Designing a minibinder against an Inhella isochorismatase family protein

How can a small helical protein cover a surface that is partly greasy and partly polar? This site, on an isochorismatase family protein from Inhella, combines helices and loops, and mixes alanines and leucines with glutamines, glutamates and arginines. Burying nonpolar surface is generally useful, but any polar group covered along with it needs a partner to replace water.

Target sequence: MTRALLLIDLQRGAFDGERCDPMPDGDPLVAACLRLLEAARRRGEPVIWIQHAEEEPEAPLHPQCPGFEIDPRLDPAPHEPRIVKSAPSAFSNPLLSETLERLGVTQLVLAGLQSELCVQATAAAALQRGLPTSLIRDAHHTWPRAGHSATEVRKQVNEELEDAGVTLLSAAQYCTA

Starting binder, 77 residues: SKEALRVFRLFVRFFPRHPEFFTKEEFEETLEDMKKVNPKLAELFEEMWEAHKNGDEEKMEKAYEEAMKLLDELESQ

Modelled complex:
Amino acid sequence: MTRALLLIDLQRGAFDGERCDPMPDGDPLVAACLRLLEAARRRGEPVIWIQHAEEEPEAPLHPQCPGFEIDPRLDPAPHEPRIVKSAPSAFSNPLLSETLERLGVTQLVLAGLQSELCVQATAAAALQRGLPTSLIRDAHHTWPRAGHSATEVRKQVNEELEDAGVTLLSAAQYCTA
Amino acid sequence: SKEALRVFRLFVRFFPRHPEFFTKEEFEETLEDMKKVNPKLAELFEEMWEAHKNGDEEKMEKAYEEAMKLLDELESQ
């Protein structure tokens, strides 16, 4: 039985303020994800990187701009799979399912951004596939939306996904296992 | 099953807020899963999809509310 860490859309363009407002609490998010990454590597658990590609040339995550790259603070390893997507769910690229099968992955652990978009969509798709899924409740984040703070949006996503069958873990719980 | 109904509830809540997240393929997969559990739920979800395509917010809201009510009924049994 193999558990993989799926790091969703932790790309420079979400944090650097060049083409959109930098994510609030972006530094704590990256720091939390670094701890998850180090724990997964220490345990020999697969790490899979998801990158979102935007088509609009001026967009923060367009493949031709520096914002597309995984945030350099995270230091992805060359052998860790990278999967590019252009829709919210990471499962929209069939390479994800193929990669999970090749690695013998039977459980997913999710972290990254945005809480209510790519994280939630990917979690829902994993559940639909019958794949046991955990979300690190304090290692995903977003921007304020529709009169709600980023923290309120994250809290709602944690509640909705837990109600749907996702297991919530803290970063501390994930790192001490 | 109750687990399937909870996942369907997530999709029903998710779709009106973020219809752009469903590719046609993902929608069709979800619809087929719903049909296996409750054909009326699948019909309502399809109505939500069509309402989105037509920009019909009133139809979207009505189909959403009816789907949520049906899910409440199914989960209470």
């Amino acid at each position: 039985m193999t558990r993989a860490l799926l790091l969703i859309d932790l790309q420079r363009g979400a944090f650097d303020g060049e083409r959109c407002d930098p994510m609030p609490d972006g530094d704590p998010l990256v720091a939390a994800c670094l701890r998850l990454l180090e724990a997964a590597r220490r345990r020999g658990e697969p790490v899979i990187w998801i990158q979102h590609a935007e088509e609009e040339p001026e967009a923060p995550l367009h493949p031709q701009c520096p914002g597309f790259e995984i945030d350099p603070r995270l230091d992805p390893a060359p052998h860790e799979p990278r999967i590019v997507k252009s829709a919210p769910s990471a499962f929209s690229n069939p390479l994800l399912s193929e990669t999970l099968e090749r690695l013998g992955v039977t459980q997913l652990v999710l972290a990254g951004l945005q809480s209510e978009l790519c994280v939630q969509a990917t979690a829902a798709a994993a559940l639909q596939r019958g794949l046991p899924t955990s979300l690190i409740r304090d290692a995903h984040h977003t921007w304020p939306r529709a009169g709600h703070s980023a923290t309120e949006v994250r809290k709602q996503v944690n509640e909705e996904l837990e109600d749907a069958g996702v297991t919530l873990l803290s970063a501390a719980q994930y790192c001490t296992a | 099953s109750k687990e399937a109904l909870r996942v369907f509830r997530l999709f029903v809540r998710f779709f009106p807020r973020h219809p752009e997240f469903f590719t046609k393929e993902e929608f069709e997969e979800t619809l087929e899963d719903m049909k296996k559990v409750n054909p009326k739920l699948a019909e309502l979800f399809e109505e939500m999809w069509e309402a989105h395509k037509n920009g019909d917010e009133e139809k979207m809201e009505k189909a959403y509310e009816e789907a949520m009510k049906l899910l409440d009924e199914l989960e209470s049994q």

All structures and outcomes here come from computation, and none has been measured in an experiment. Each variant is built from the current lead and compared with it. The first lead is the starting design, which the model cannot place on the target with confidence.

1. Problem: What follows from Phe14Glu in the binder's first helix together with Asp33Ser in its second, when neither original residue has a dependable contact? Solution: The pair is disfavored by the calculation, and the placement stays uncertain. One mutation adds a negative charge and the other removes one, but their effects cannot be separated.

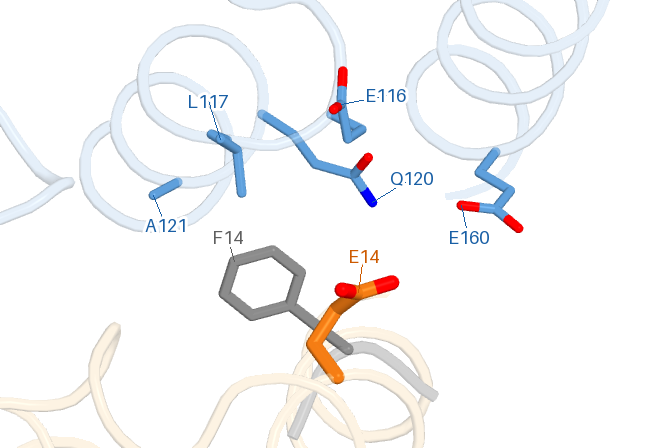
Phe14Glu near target Glu116, Leu117, Gln120, Ala121 and Glu160, with the old side chain gray, the new one orange and target residues blue, as in all the close-ups. These views use one predicted model apiece and draw its polar contacts as dashes; the description keeps to bonds found in a majority of the models.

2. Problem: Phe8, in the binder's first helix, has no established partner on the target. How does Phe8Ala fare? Solution: The calculation disfavors it, and no reliable pose emerges. Removing the ring might weaken the binder's own packing, though no contacts support that guess.

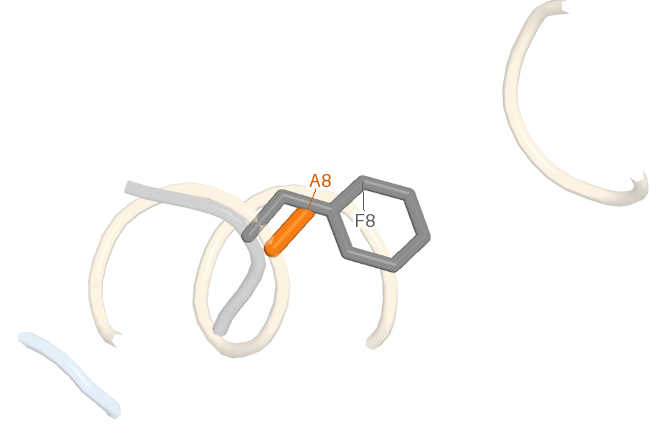
Phe8Ala, with no target residue close enough to draw.

3. Problem: What does Leu10Met do at another first-helix position whose contacts are still unknown? Solution: This variant is disfavored too. Methionine keeps the nonpolar character while trading a branched shape for a flexible chain, but without a trustworthy pose the cause remains open.

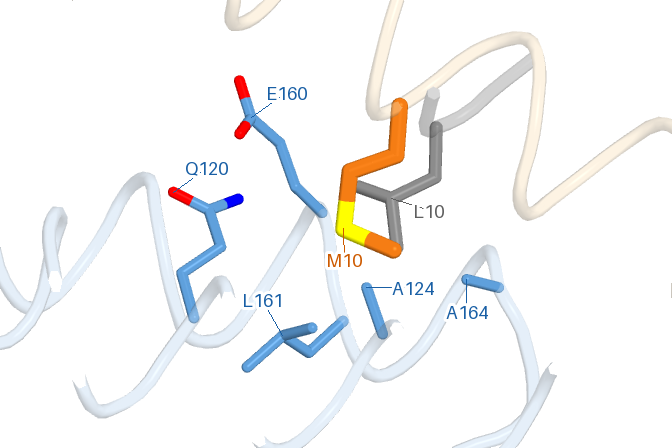
Leu10Met near target Gln120, Ala124, Glu160, Leu161 and Ala164.

4. Problem: Neither Arg6 nor Phe14 in the binder's first helix has a reliable contact. What happens with Arg6Phe plus Phe14Val? Solution: The combination is disfavored, and its position remains doubtful. It swaps a charge for a ring and shrinks a ring farther along, and either could be responsible.

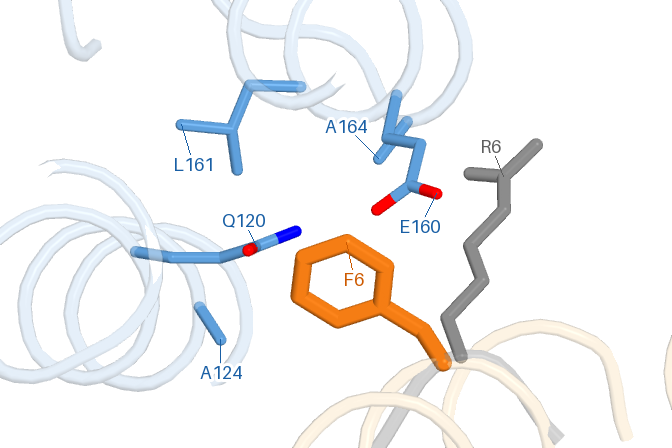
Arg6Phe, with the old binder laid onto the new pose, near target Ala124, Glu160, Leu161 and Ala164.

5. Problem: How do Phe11Asn in the first helix and Glu26Asp in the second affect a binder with no known contacts at either position? Solution: The calculation disfavors them and again finds no convincing placement. Asparagine and aspartate both tend to support helices poorly, which may contribute.

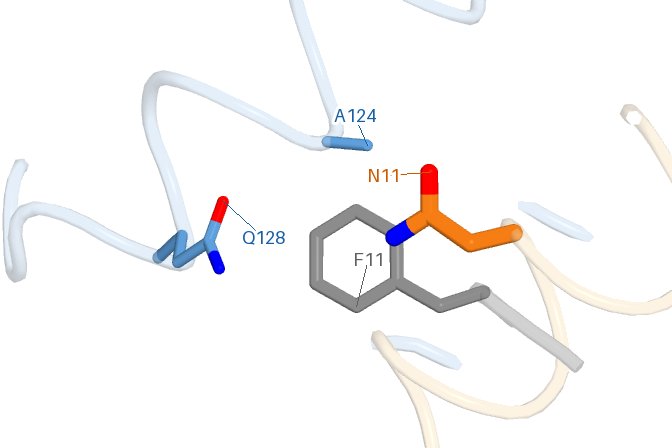
Phe11Asn near target Ala124 and Gln128.

6. Problem: Asp33, in the binder's second helix, has no dependable target contact. What comes of Asp33Asn alone? Solution: It is strongly favored and becomes the current lead. The binder now has a confident pose, in which Asn33 hydrogen-bonds to target Gln128 and rests against it. Asparagine keeps aspartate's size but drops the charge and can donate hydrogen bonds as well as accept them, which probably suits a neighboring amide.

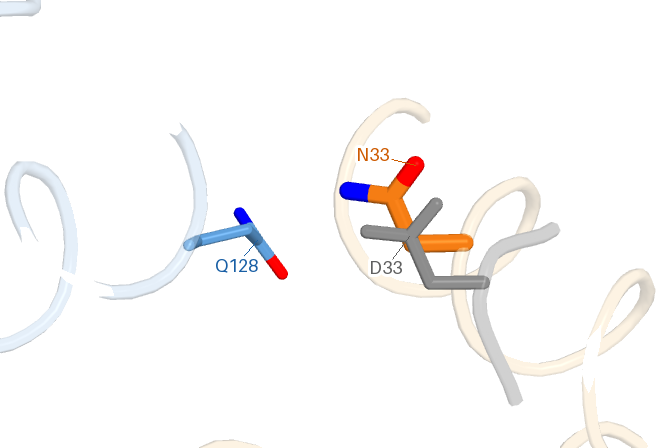
Asp33Asn beside target Gln128.

7. Problem: In the current lead, binder Leu10 nestles among target Ala124, Glu160, Leu161 and Ala164. What is the effect of Leu10Phe? Solution: The variant is disfavored, and the pose becomes uncertain. Since methionine also fares worse here, this patch may prefer leucine's compact, branched shape.

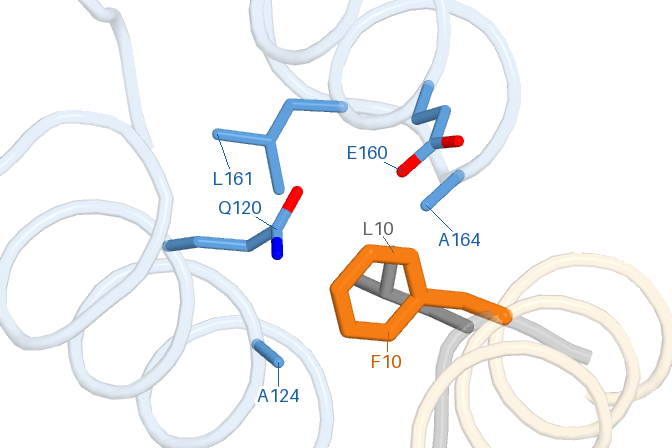
Leu10Phe among target Ala124, Glu160, Leu161 and Ala164.

8. Problem: Val7, in the binder's first helix, lies against target Leu127 and Gln128. How does Val7Met compare? Solution: The calculation strongly disfavors it and can no longer place the binder reliably. The longer side chain probably lacks room where the helices meet.

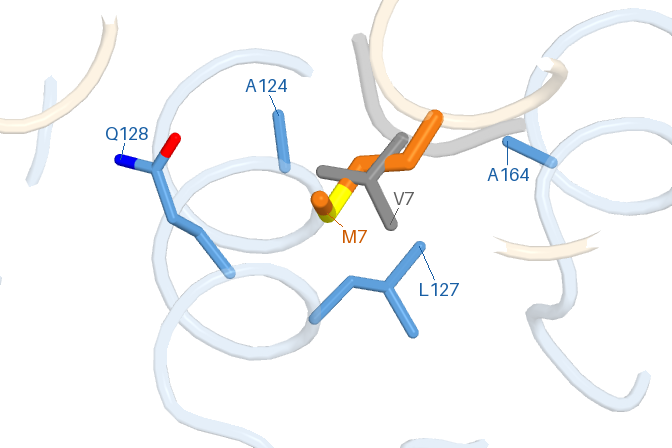
Val7Met near target Ala124, Leu127, Gln128 and Ala164.

9. Problem: Binder Phe11 covers target Ala124 and Gln128, while Glu26 only grazes target Ser89. What do Phe11Tyr and Glu26Asp do together? Solution: They are disfavored. Tyr11 keeps the same partners, and the shorter Asp26 makes no lasting contact. The cost could lie in partly burying a hydroxyl or in shortening the acid.

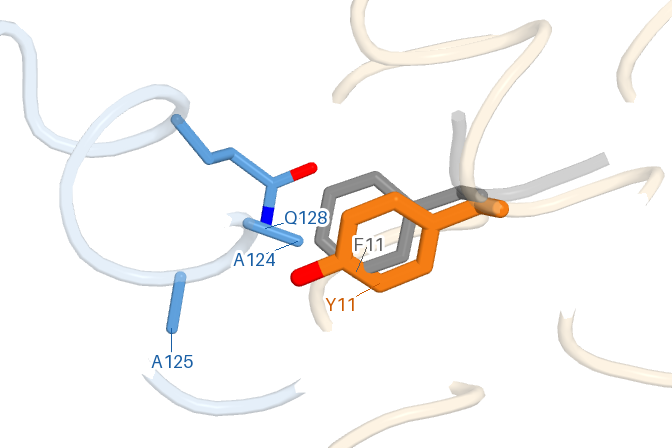
Phe11Tyr near target Ala124, Ala125 and Gln128.

10. Problem: Arg17, in the binder's first helix, forms a salt bridge with target Glu160, and loop residue Phe21 leans on target Pro88 and Leu117. What results from Arg17His with Phe21Ile? Solution: This pair is strongly disfavored, leaving no dependable pose. Histidine is shorter and mostly uncharged, so it would replace the salt bridge poorly, but the isoleucine may share the blame.

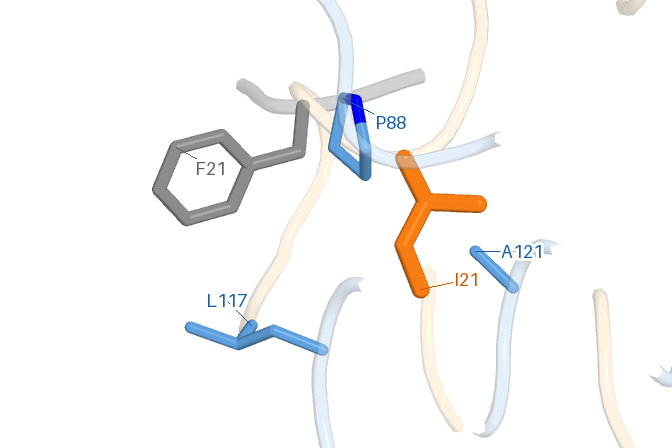
Phe21Ile near target Pro88, Leu117 and Ala121.

11. Problem: Thr30, in the binder's second helix, hydrogen-bonds to target Gln128. How does Thr30Ala turn out? Solution: The calculation disfavors the mutation. Ala30 just brushes Gln128, and binder Asn33 no longer nestles against that residue either. The threonine hydroxyl may help hold the glutamine in position for both.

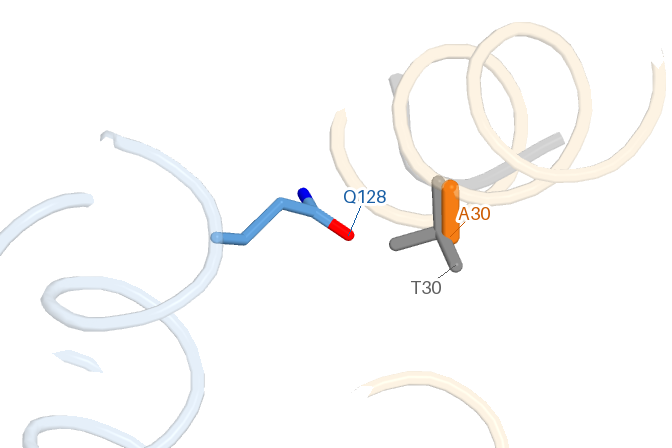
Thr30Ala beside target Gln128.

12. Problem: What does Val7Trp do where the binder's valine meets target Leu127 and Gln128? Solution: It is strongly disfavored, and confidence in the pose is lost. A bulky ring and a flexible methionine both fare much worse than valine, which suggests that space is the constraint.

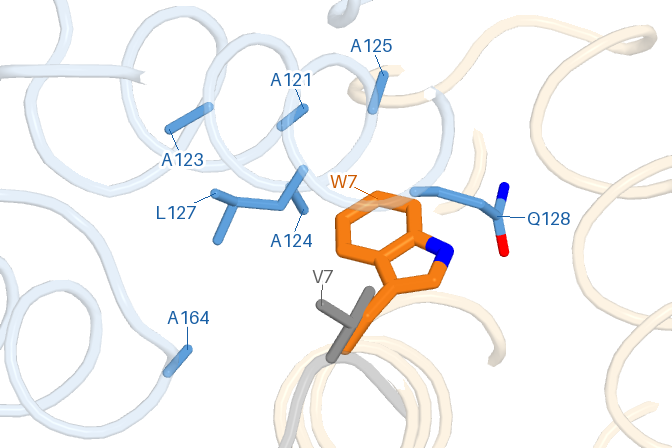
Val7Trp, laid onto the earlier design's pose, near target Ala124, Leu127, Gln128 and Ala164.

13. Problem: Binder Arg6 rests on target Ala164, and Phe14 on target Gln120 and Ala121. What about Arg6Asp combined with Phe14Tyr? Solution: The calculation strongly disfavors this variant and finds no reliable placement. Aspartate lacks arginine's long carbon stem and reverses its charge, while tyrosine brings a hydroxyl toward a packed surface. Neither explanation is tested alone.

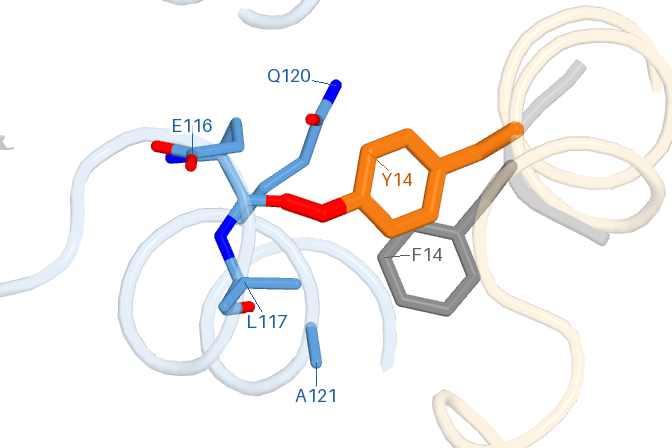
Phe14Tyr near target Glu116, Leu117, Gln120 and Ala121.

14. Problem: The binder's loop residue Phe21 touches target Pro88 and Leu117. What is the result of Phe21Gln? Solution: It is favored and joins Asp33Asn in the current lead. Gln21 stays against Pro88 but leaves Leu117, so the contacts do not explain the gain. A polar side chain may simply suit a loop at the edge of the interface.

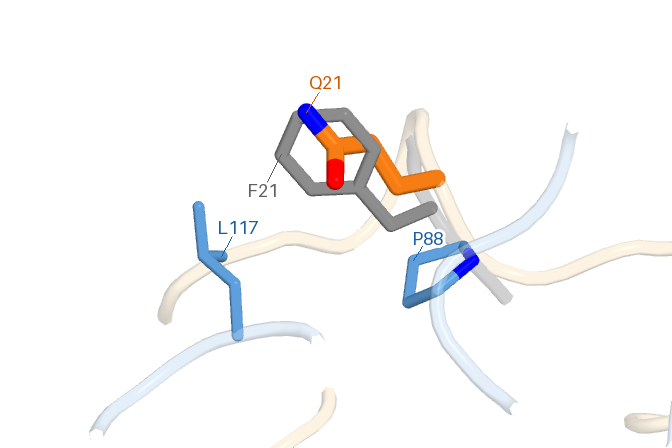
Phe21Gln near target Pro88 and Leu117.

15. Problem: Neither Phe22 in the binder's loop nor Met60 in its fourth helix keeps a contact with the target. How do Phe22Met and Met60Leu fare? Solution: The calculation favors the pair, and both are carried forward. The new residues also lack stable target contacts. They may improve the binder's internal packing, but neither can be credited individually.

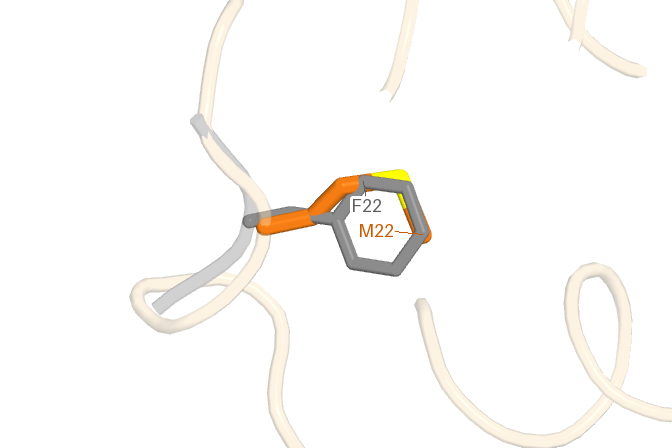
Phe22Met, with no target residue close enough to draw.

16. Problem: Binder Arg17 pairs with target Glu160. What happens with Arg17Lys? Solution: The variant is disfavored. Lys17 retains the positive charge but only skims Glu160. Arginine's reach and broad guanidinium group probably engage this carboxylate in a way that shorter side chains cannot.

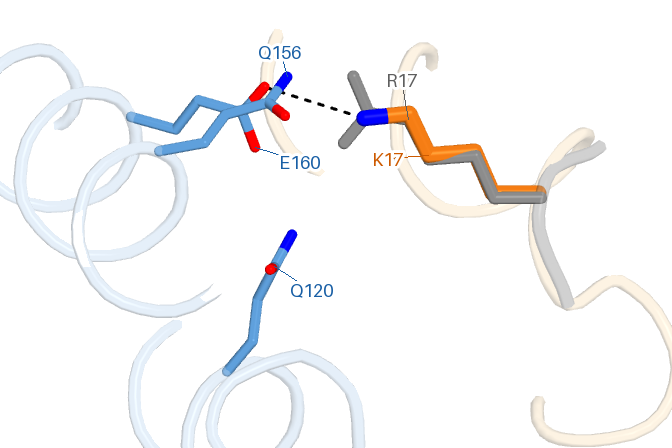
Arg17Lys near target Gln120, Gln156 and Glu160.

17. Problem: Binder Phe11 lies on target Ala124 and Gln128, and Asn33 both touches and hydrogen-bonds to Gln128. What follows from Phe11Thr with Asn33Thr? Solution: The pair is strongly disfavored, and the pose turns unreliable. Threonine offers neither the ring's surface nor the amide's reach, so Gln128 may lose support from both helices, though the two effects are not isolated.

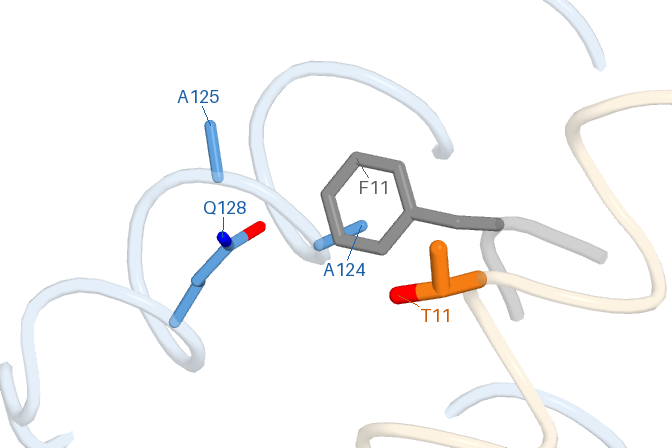
Phe11Thr near target Ala124, Ala125 and Gln128.

The best design overall is variant 15, carrying Asp33Asn, Phe21Gln, Phe22Met and Met60Leu. The calculation favors it strongly over the start and predicts its interface with confidence.

Final binder: SKEALRVFRLFVRFFPRHPEQMTKEEFEETLENMKKVNPKLAELFEEMWEAHKNGDEEKLEKAYEEAMKLLDELESQ

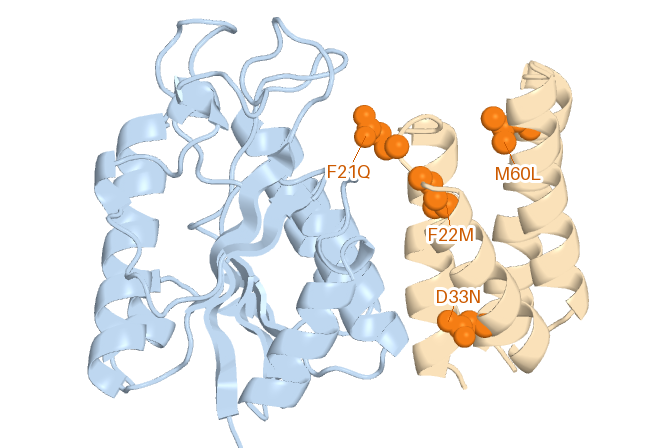
The whole final complex, with the target pale blue, the binder pale orange and side chains that differ from the start shown as orange spheres.

What does this target want from a binder? The predictions favor a closely fitted, largely nonpolar face on the first helix. Small Val7 meets target Leu127 and Gln128, and branched Leu10 sits among target Ala124, Glu160, Leu161 and Ala164. Phe11 covers target Ala124 and Gln128, Phe14 now lies on target Leu117 and Ala121, and Arg6 rests on target Ala164. The evidence for keeping positions 6, 11 and 14 is less direct, since they are only ever mutated in pairs with another residue.

Around that face, the predictions favor well-matched polar partners. Target Gln128 takes hydrogen bonds from the neutral binder residues Thr30 and Asn33, and target Glu160 pairs with Arg17. In the binder's loop, glutamine is preferred to phenylalanine at position 21, beside target Pro88. The final model also shows binder Glu29 forming a salt bridge with target Arg129, and binder His18 touching target Leu117 while hydrogen-bonding to the backbone of target Glu116, although no variant tests either residue.

The calculation disfavors extra bulk at binder position 7, methionine or phenylalanine at 10, lysine at 17, loss of the hydroxyl at 30 and aspartate at 33. Positions away from the target also deserve attention, as the joint gain from Met22 and Leu60 suggests.